The starting design was an antibody Fv that sat against a mostly helical surface of its target, a DUF1844 domain-containing protein from Planctomycetota. Nothing was tested at the bench: all structures and effects on binding were a model's predictions.

Target sequence: MPATIQAPLDMVESIAAMRLPPKADGYLQNLMDRNNEGDLTEQEREELEALVEISETIALLRSQALDLLGRRP

Starting Fv, numbered sequentially along each chain: VH: QVQLQESGAELVRPGASVKLSCKASGYDFTSYSTNWVKQRPGQGLEWIGNISPSKGTINYNQKFKDKATLTVDKSSNTAYIQLSSPTSEDSAVYYCTRGVQRDGYWGQGTTLTVSA VL: DIQLTQSPALMSASPGEKVTMTCSASSSVSFMYWYQQKPRSSPKPWIYLTSFLASGVPARFSGSGSGTSYSLTISSMEAEDAATYYCQQQKGTLWTFGGGTKLELK

Here is the predicted structure of the unmutated complex.
């Protein structure tokens, strides 16, 4: 049986507001621009892929928190 | 505000070379490649090529290498595409675009009609 | 060069239906981009870097995939979503577009 726990409302709301931190988002945008211009090294491409995966994980957690709060994304 | 303003519609005879323009504003033109995309009536999108003002590099889709010539004028922030020896197959809408960004920017398109 | 195959070429959906369309690449790519185009309009960026929504795109849209298989999903069809959707990839400085999926309101 899946277990549940009680959590503070403000903790769940914080997860629902979670975003990629500003410096990481800035690096993501820089890597994207350079990818568009063909200027990435292979290592930098791997970093861009990792940042996209992190962003997707954050979006999933945010969506789950919004569901718990009764707020669809 | 970023804008890509394309030149007006053109009607040309077969074989008469034509040059279309795309004027950029609201961003550093030299820092970004300009891409050109063709769309024939009722059909999909075809990438023609791109040109980097700062690097001076030009890349073409092999299909268009003998048809299209891409140039830029940095002083006027304008990109150009010249089509040699047009035929009815070149009748299409031609778009310029600044690539694939969060807020991607496309021109409004220029309709080229090559008369029969 | 990498070829992109979109499926289906034509589909329809009623308001409220879930819509999924696919884009298959002939070899592995890092990311997929999607555009929405309505008649007599330029293509509009819709999804970038596989899963990120462009500015102004409704939250009912999502993108996913990796390697050679990518998809665009609308969780609940609305009338304004009727359009043609193109996938696009970039390898180096070379772009490739898919042939498009035309989505009609049923």
């Amino acid at each position: 049986m899946p277990a549940t726990i009680q959590a503070p409302l403000d903790m769940v709301e914080s997860i629902a507001a979670m975003r990629l931190p500003p410096k990481a988002d800035g690096y993501l945008q820089n890597l994207m621009d350079r990818n568009n211009e063909g200027d990435l090294t292979e290592q930098e491409r791997e970093e861009l892929e990792a940042l996209v995966e992190i962003s997707e994980t954050i979006a999933l957690l945010r969506s789950q928190a919004l569901d718990l709060l009764g707020r669809r994304p | 505000q970023v804008q890509l303003q394309e030149s007006g519609a053109e009607l040309v005879r077969p074989g008469a070379s034509v040059k279309l323009s795309c004027k950029a504003s609201g961003y550093d033109f030299t820092s970004y490649s300009t891409n050109w995309v063709k769309q024939r009536p009722g059909q999909g999108l075809e990438w023609i090529g791109n040109i980097s003002p700062s690097k001076g590099t030009i890349n073409y889709n092999q299909k268009f290498k003998d048809k299209a010539t891409l140039t830029v004028d940095k002083s006027s922030n304008t990109a150009y595409i010249q089509l040699s020896s047009p035929t009815s197959e070149d009748s299409a809408v031609y778009y310029c675009t600044r690539g694939v960004q969060r807020d991607g920017y496309w021109g409004q398109g220029t309709t080229l009609t090559v008369s029969a | 060069d990498i070829q992109l195959t979109q499926s289906p070429a034509l589909m329809s959906a009623s308001p409220g239906e879930k819509v999924t369309m696919t884009c298959s690449a002939s070899s592995s790519v890092s990311f997929m981009y999607w555009y929405q185009q309505k008649p007599r309009s330029s293509p509009k960026p819709w999804i970038y870097l596989t899963s990120f929504l462009a500015s102004g795109v409704p939250a009912r849209f999502s993108g996913s995939g990796s390697g050679t298989s990518y998809s665009l999903t609308i969780s609940s069809m609305e009338a304004e979503d009727a359009a043609t959707y193109y996938c696009q990839q970039q390898k180096g400085t070379l772009w490739t577009f898919g042939g498009g999926t035309k989505l009609e309101l049923k």

The heavy chain made mainly polar contacts. Heavy Ser33 hydrogen-bonded to target Glu37, while heavy Lys55 and Arg102 formed salt bridges with target Asp39 and Asp25, respectively. Light Phe31, Tyr48, Leu49 and Phe52 together covered a hydrophobic patch formed by target Leu28, Met32, Leu48 and Val52. This design served as the first template, the running best against which each candidate was compared.

Following light S30A+F52S, the complex was predicted to be less stable. Light Ala30 could not keep serine's hydrogen bond to target Glu49, and light Ser52 found no lasting contact where phenylalanine had lain against target Leu28, Val52 and Ser55. Either loss could have been responsible.

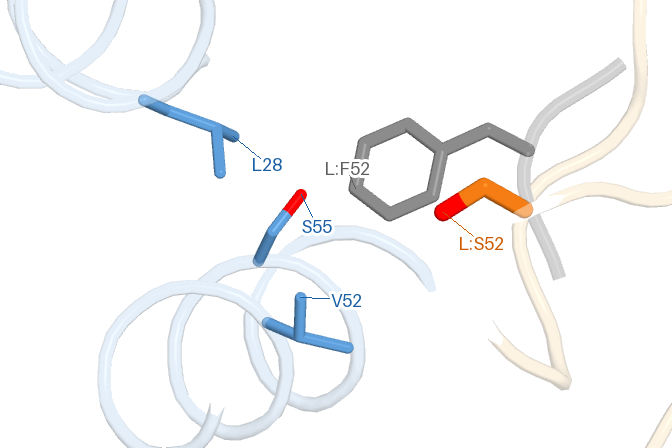
Light F52S beside target Leu28, Val52 and Ser55, with the old side chain in gray, the new one in orange and target residues in blue. The close-ups each come from a single predicted structure, whose polar contacts are dashed; the text follows the consensus of the predictions, so the two can differ.

By the model's reckoning, the light L49K candidate was a far weaker binder than the template. The leucine had nestled among target Leu28, Met32 and Leu48, and with lysine the Fv could not be placed reliably. Burying a charge among those nonpolar side chains was probably too costly.

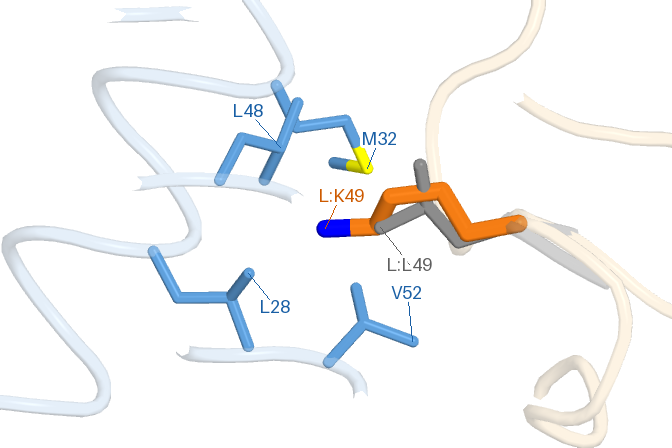
Light L49K laid onto the template's pose, with target Leu28, Met32, Leu48 and Val52.

The CDR swaps heavy S33H + light F31Y greatly weakened predicted binding. Heavy Ser33 had held target Glu37 through both backbone and side chain, and light Phe31 had rested on target Leu48, Glu49 and Val52. No dependable pose emerged, so crowding by histidine and a poorly accommodated tyrosine hydroxyl both remained guesses.

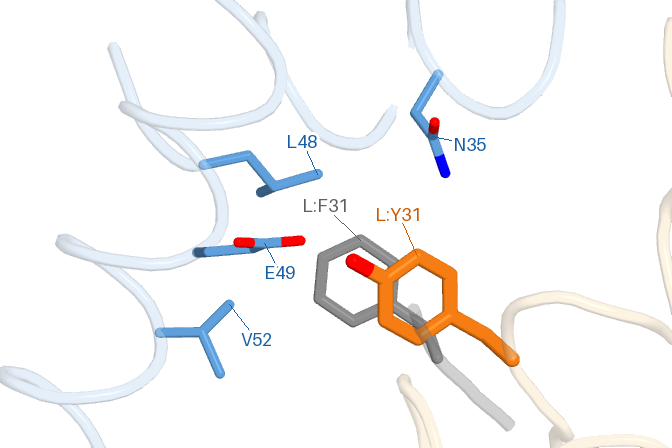
Light F31Y with target Asn35, Leu48, Glu49 and Val52.

After light F52T, the modelled complex was less stable. Threonine made hydrogen bonds to target Glu56 but gave up the ring's packing against target Leu28, Val52 and Ser55. The new polar bonds apparently did not repay the loss of hydrophobic cover.

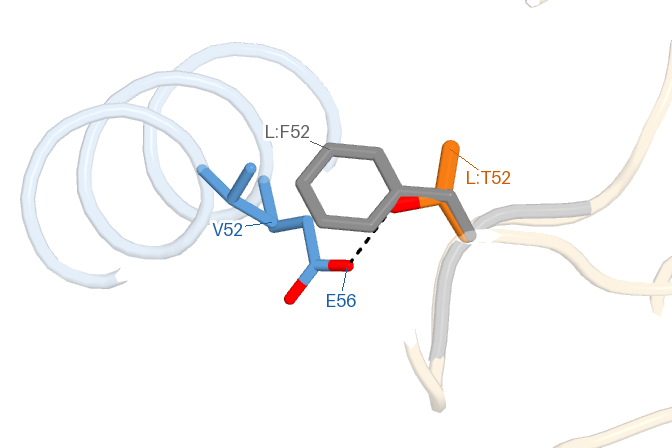
Light F52T with target Val52 and Glu56, the old binder laid onto the new pose.

The model judged light F31V+T93I a much weaker binder than the template. Light Phe31 had covered part of the hydrophobic patch, whereas light Thr93 had only grazed target Glu37 and Gly38. Valine may have been too short to replace the ring, but the pose was uncertain and neither swap was tried alone.

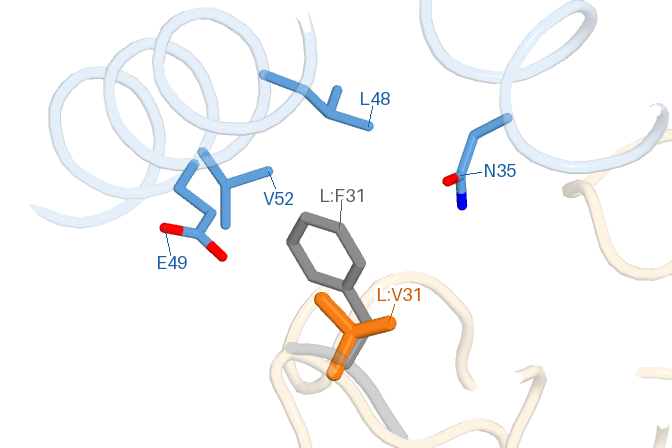
Light F31V laid onto the template's pose, with target Asn35, Leu48, Glu49 and Val52.

Heavy S31N + light Y48H, in CDR-H1 and the framework, weakened computed binding. Heavy residue 31 stayed at the fringe of target Glu37, while light His48 lost tyrosine's contact with target Met32. The contacts therefore hinted that the smaller, more polar ring suited methionine poorly, though the pairing left this unproven.

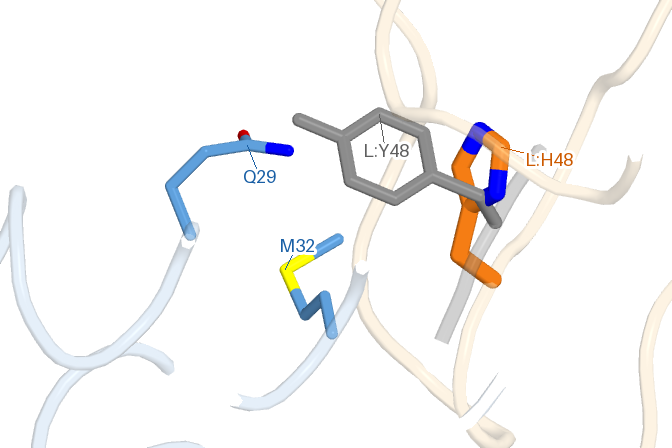
Light Y48H with target Gln29 and Met32.

Following heavy S33V + light S51N, the predicted complex was far less stable. Valine removed the hydroxyl that had bonded to target Glu37, and asparagine added bulk where light Ser51 had met target Glu56. The model settled on no trustworthy arrangement. Both replacements of heavy Ser33 had now ended this way, each alongside another swap.

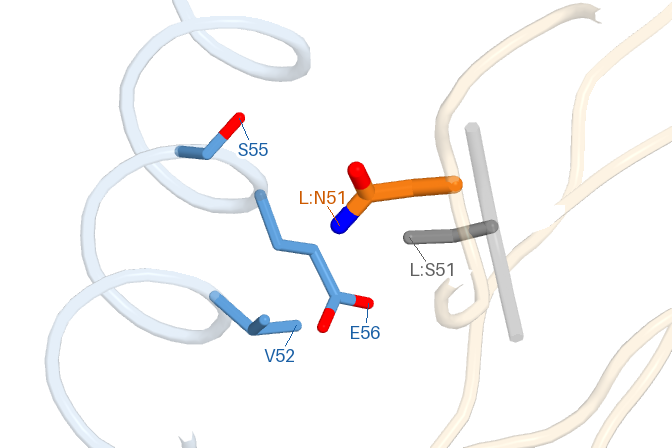
Light S51N with target Val52, Ser55 and Glu56.

In the model's estimate, heavy R102K bound about as well as the template, which was kept. Arginine had paired with target Asp25 and leaned on target Gln29, whereas lysine merely brushed the latter. That salt bridge seemed to add little, as is common when water competes for the charges.

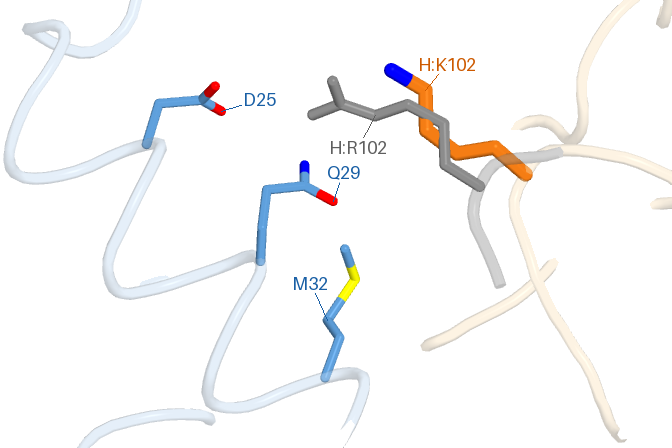
Heavy R102K with target Asp25, Gln29 and Met32.

The framework swap light Y48I strengthened predicted binding, and this candidate became the template. Isoleucine kept the contact with target Met32, light Phe52 now reached that methionine too, and heavy Gln101 gained a hydrogen bond to the backbone of target Gln29. A compact aliphatic side chain may have let its neighbours settle more favorably, although a few contacts lapsed, including light Ser30's bond to target Glu49. Light Tyr33 also bonded to target Asn35, but it had done so in several losing candidates.

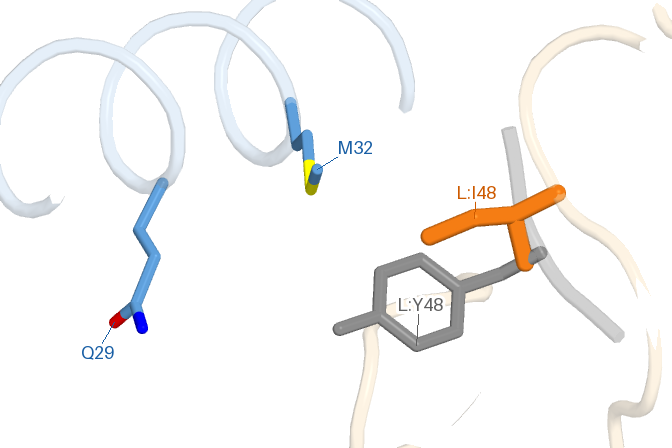
Light Y48I with target Gln29 and Met32.

With light I48S+T93H, the complex was computed to be much less stable. In the new template, light Ile48 lay against target Met32 and light Thr93 against target Glu37, but the candidate had no reliable pose to compare. Serine would offer methionine little nonpolar surface, and histidine might have crowded the target loop.

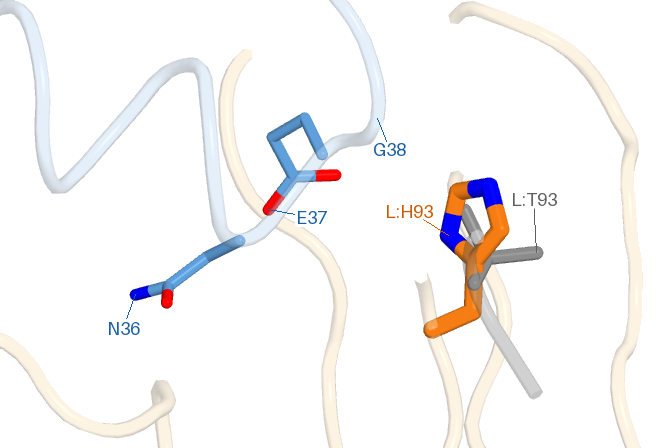
Light T93H with target Asn36, Glu37 and Gly38.

The model rated heavy R102Y + light T93V about as good a binder as the template, and neither swap was kept. Tyrosine traded the salt bridge for a hydrogen bond to target Asp25 and spread across target Asp25, Gln29 and Met32. Valine touched target Glu37 as the similarly shaped threonine had. The extra contacts brought no evident net gain.

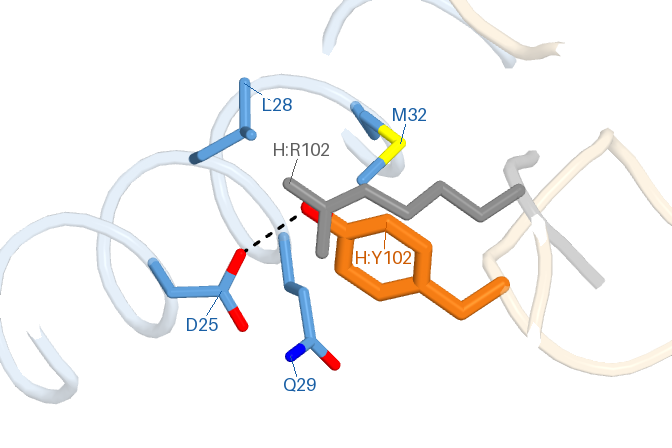
Heavy R102Y with target Asp25, Leu28, Gln29 and Met32.

Light L53V+G92P, in CDR-L2 and CDR-L3, strengthened modelled binding, and both swaps were carried forward. Light residue 53 remained marginal to target Glu56, while proline pressed against target Gly38, which glycine had only skimmed. Heavy Arg98 gained a salt bridge to target Asp33, and light Gln90 exchanged its earlier contacts for a hydrogen bond to the side chain of target Asn36. Proline may have stiffened its loop as well as adding surface, but its share was not isolated.

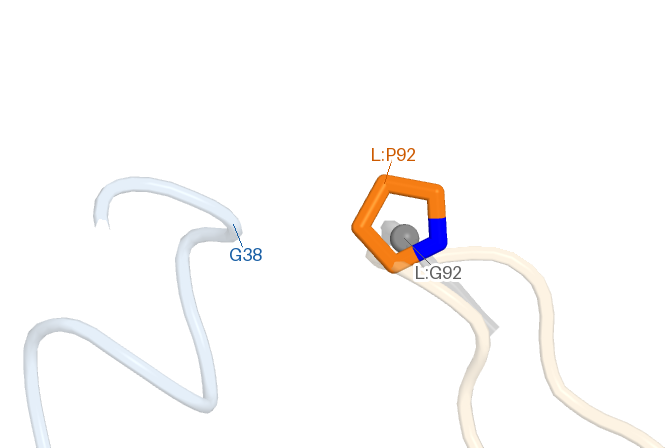
Light G92P with target Gly38.

Following heavy Y32F + light F52M, the complex was predicted to be more stable, making this the new template. Heavy Phe32 still lay against target Asp33, without tyrosine's hydrogen bond. Light Met52 kept contact with target Val52 and Glu56 but not with target Met32 or Ser55. These losses did not explain the gain. Unlike the serine and threonine tried earlier, methionine did preserve a sizeable nonpolar side chain there.

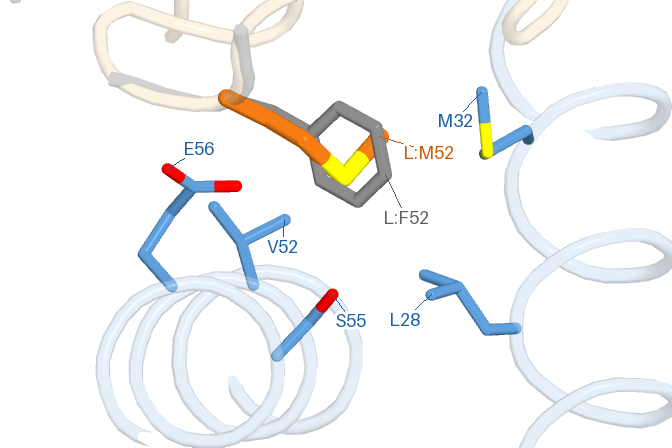
Light F52M with target Leu28, Met32, Val52, Ser55 and Glu56.

By the model's account, light I48Y+V53L, which restored two starting residues, was a weaker binder than the template. Light Tyr48 still met target Met32, and light Leu53 had no persistent contact. Heavy Arg98 lost its salt bridge, and heavy Gln101 lost its bond to the backbone of target Gln29. That bond had arrived with light Ile48, supporting the idea that this position influenced how CDR-H3 sat.

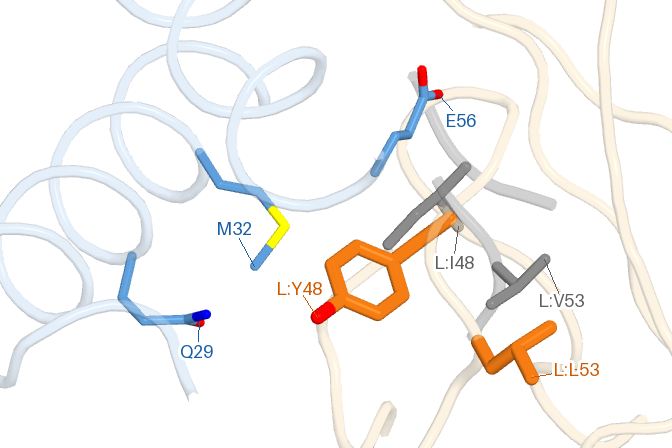
Light I48Y+V53L with target Gln29, Met32 and Glu56.

The CDR-L2 swaps light L49T+V53Y sharply weakened predicted binding. Light Leu49 had fitted against target Met32, Leu48 and Val52, but threonine only grazed target Glu56, and light Tyr53 found no regular partner. The Fv shifted, and heavy Gln101 lost its hold on target Gln29 and Met32. Together with the lysine result, this suggested that light Leu49 was a hydrophobic anchor.

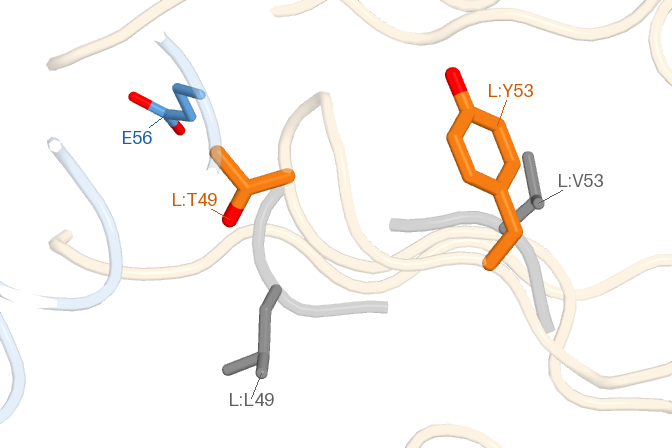
Light L49T+V53Y with target Glu56, the old binder laid onto the new pose.

After light S30W+S51R, the modelled complex was about equally stable, and the template stood. Both serines had been peripheral by this stage. Tryptophan now lay on target Leu40 and Arg45, and arginine on target Val52. Added surface at the rim may have earned no more than it cost to immobilize large side chains.

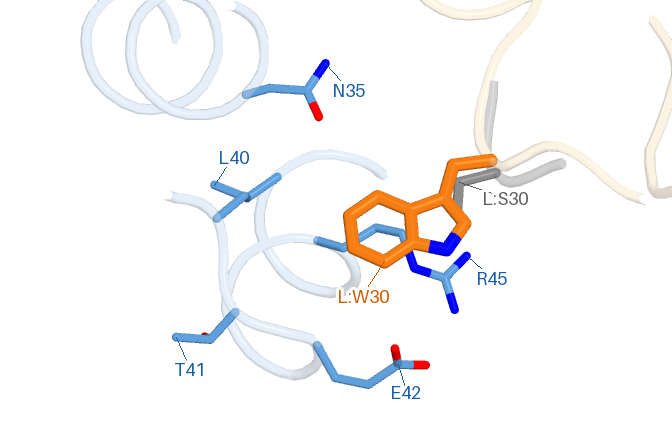
Light S30W with target Asn35, Leu40, Thr41, Glu42 and Arg45.

The model scored heavy K55S + light I48L as a far weaker binder than the template. Serine lost both the salt bridge to target Asp39 and the hydrogen bond to the backbone of target Glu37. Leucine, the same size as isoleucine but differently branched, scarcely reached target Met32, and light Thr93 came away from target Glu37. Either swap, or both, could have driven the drop.

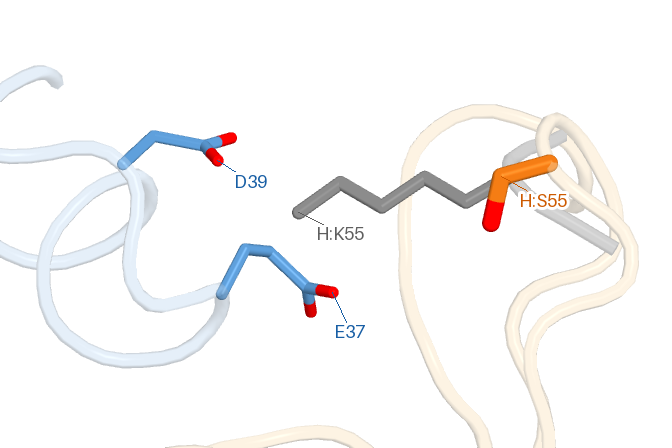
Heavy K55S with target Glu37 and Asp39.

The best design overall carried heavy Y32F and light Y48I+F52M+L53V+G92P. It was predicted to bind far better than the start, with moderate confidence in its modelled interface.

Final Fv: VH: QVQLQESGAELVRPGASVKLSCKASGYDFTSFSTNWVKQRPGQGLEWIGNISPSKGTINYNQKFKDKATLTVDKSSNTAYIQLSSPTSEDSAVYYCTRGVQRDGYWGQGTTLTVSA VL: DIQLTQSPALMSASPGEKVTMTCSASSSVSFMYWYQQKPRSSPKPWIILTSMVASGVPARFSGSGSGTSYSLTISSMEAEDAATYYCQQQKPTLWTFGGGTKLELK

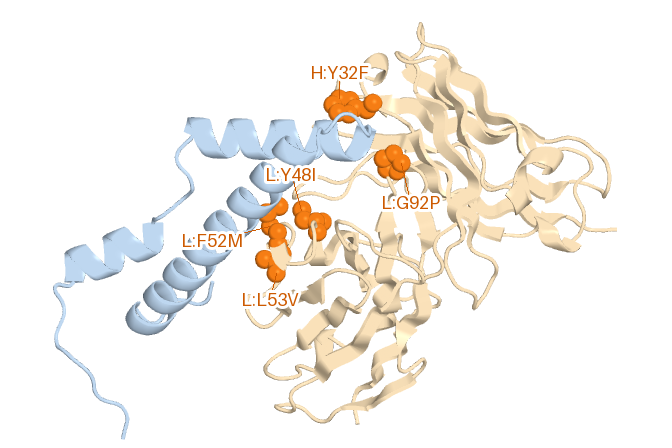
The whole final complex, with the target in pale blue, the binder in pale orange and side chains that differ from the start as orange spheres.

The predictions favored well-fitted nonpolar side chains over target Met32, Leu48 and Val52. Leucine at light 49 and isoleucine at light 48 had the clearest support. Light 52 did best with a sizeable hydrophobic residue, phenylalanine or methionine, and paired swaps argued for keeping phenylalanine at light 31. Charged or small polar residues at light 48, 49 and 52 were consistently disfavored.

Beside that patch, the favored designs met the target's acidic residues with polar partners: heavy Ser33 for target Glu37, heavy Lys55 for target Asp39 and heavy Arg98 for target Asp33, with light Pro92 against target Gly38. The evidence here came from combined swaps, but it cautioned against enlarging heavy 33 or shortening heavy 55. Heavy 102 tolerated lysine and tyrosine, and extra bulk at light 30 and 51 brought no predicted benefit. Above all, the model favored keeping the hydrophobic patch covered and the acidic residues next to it paired.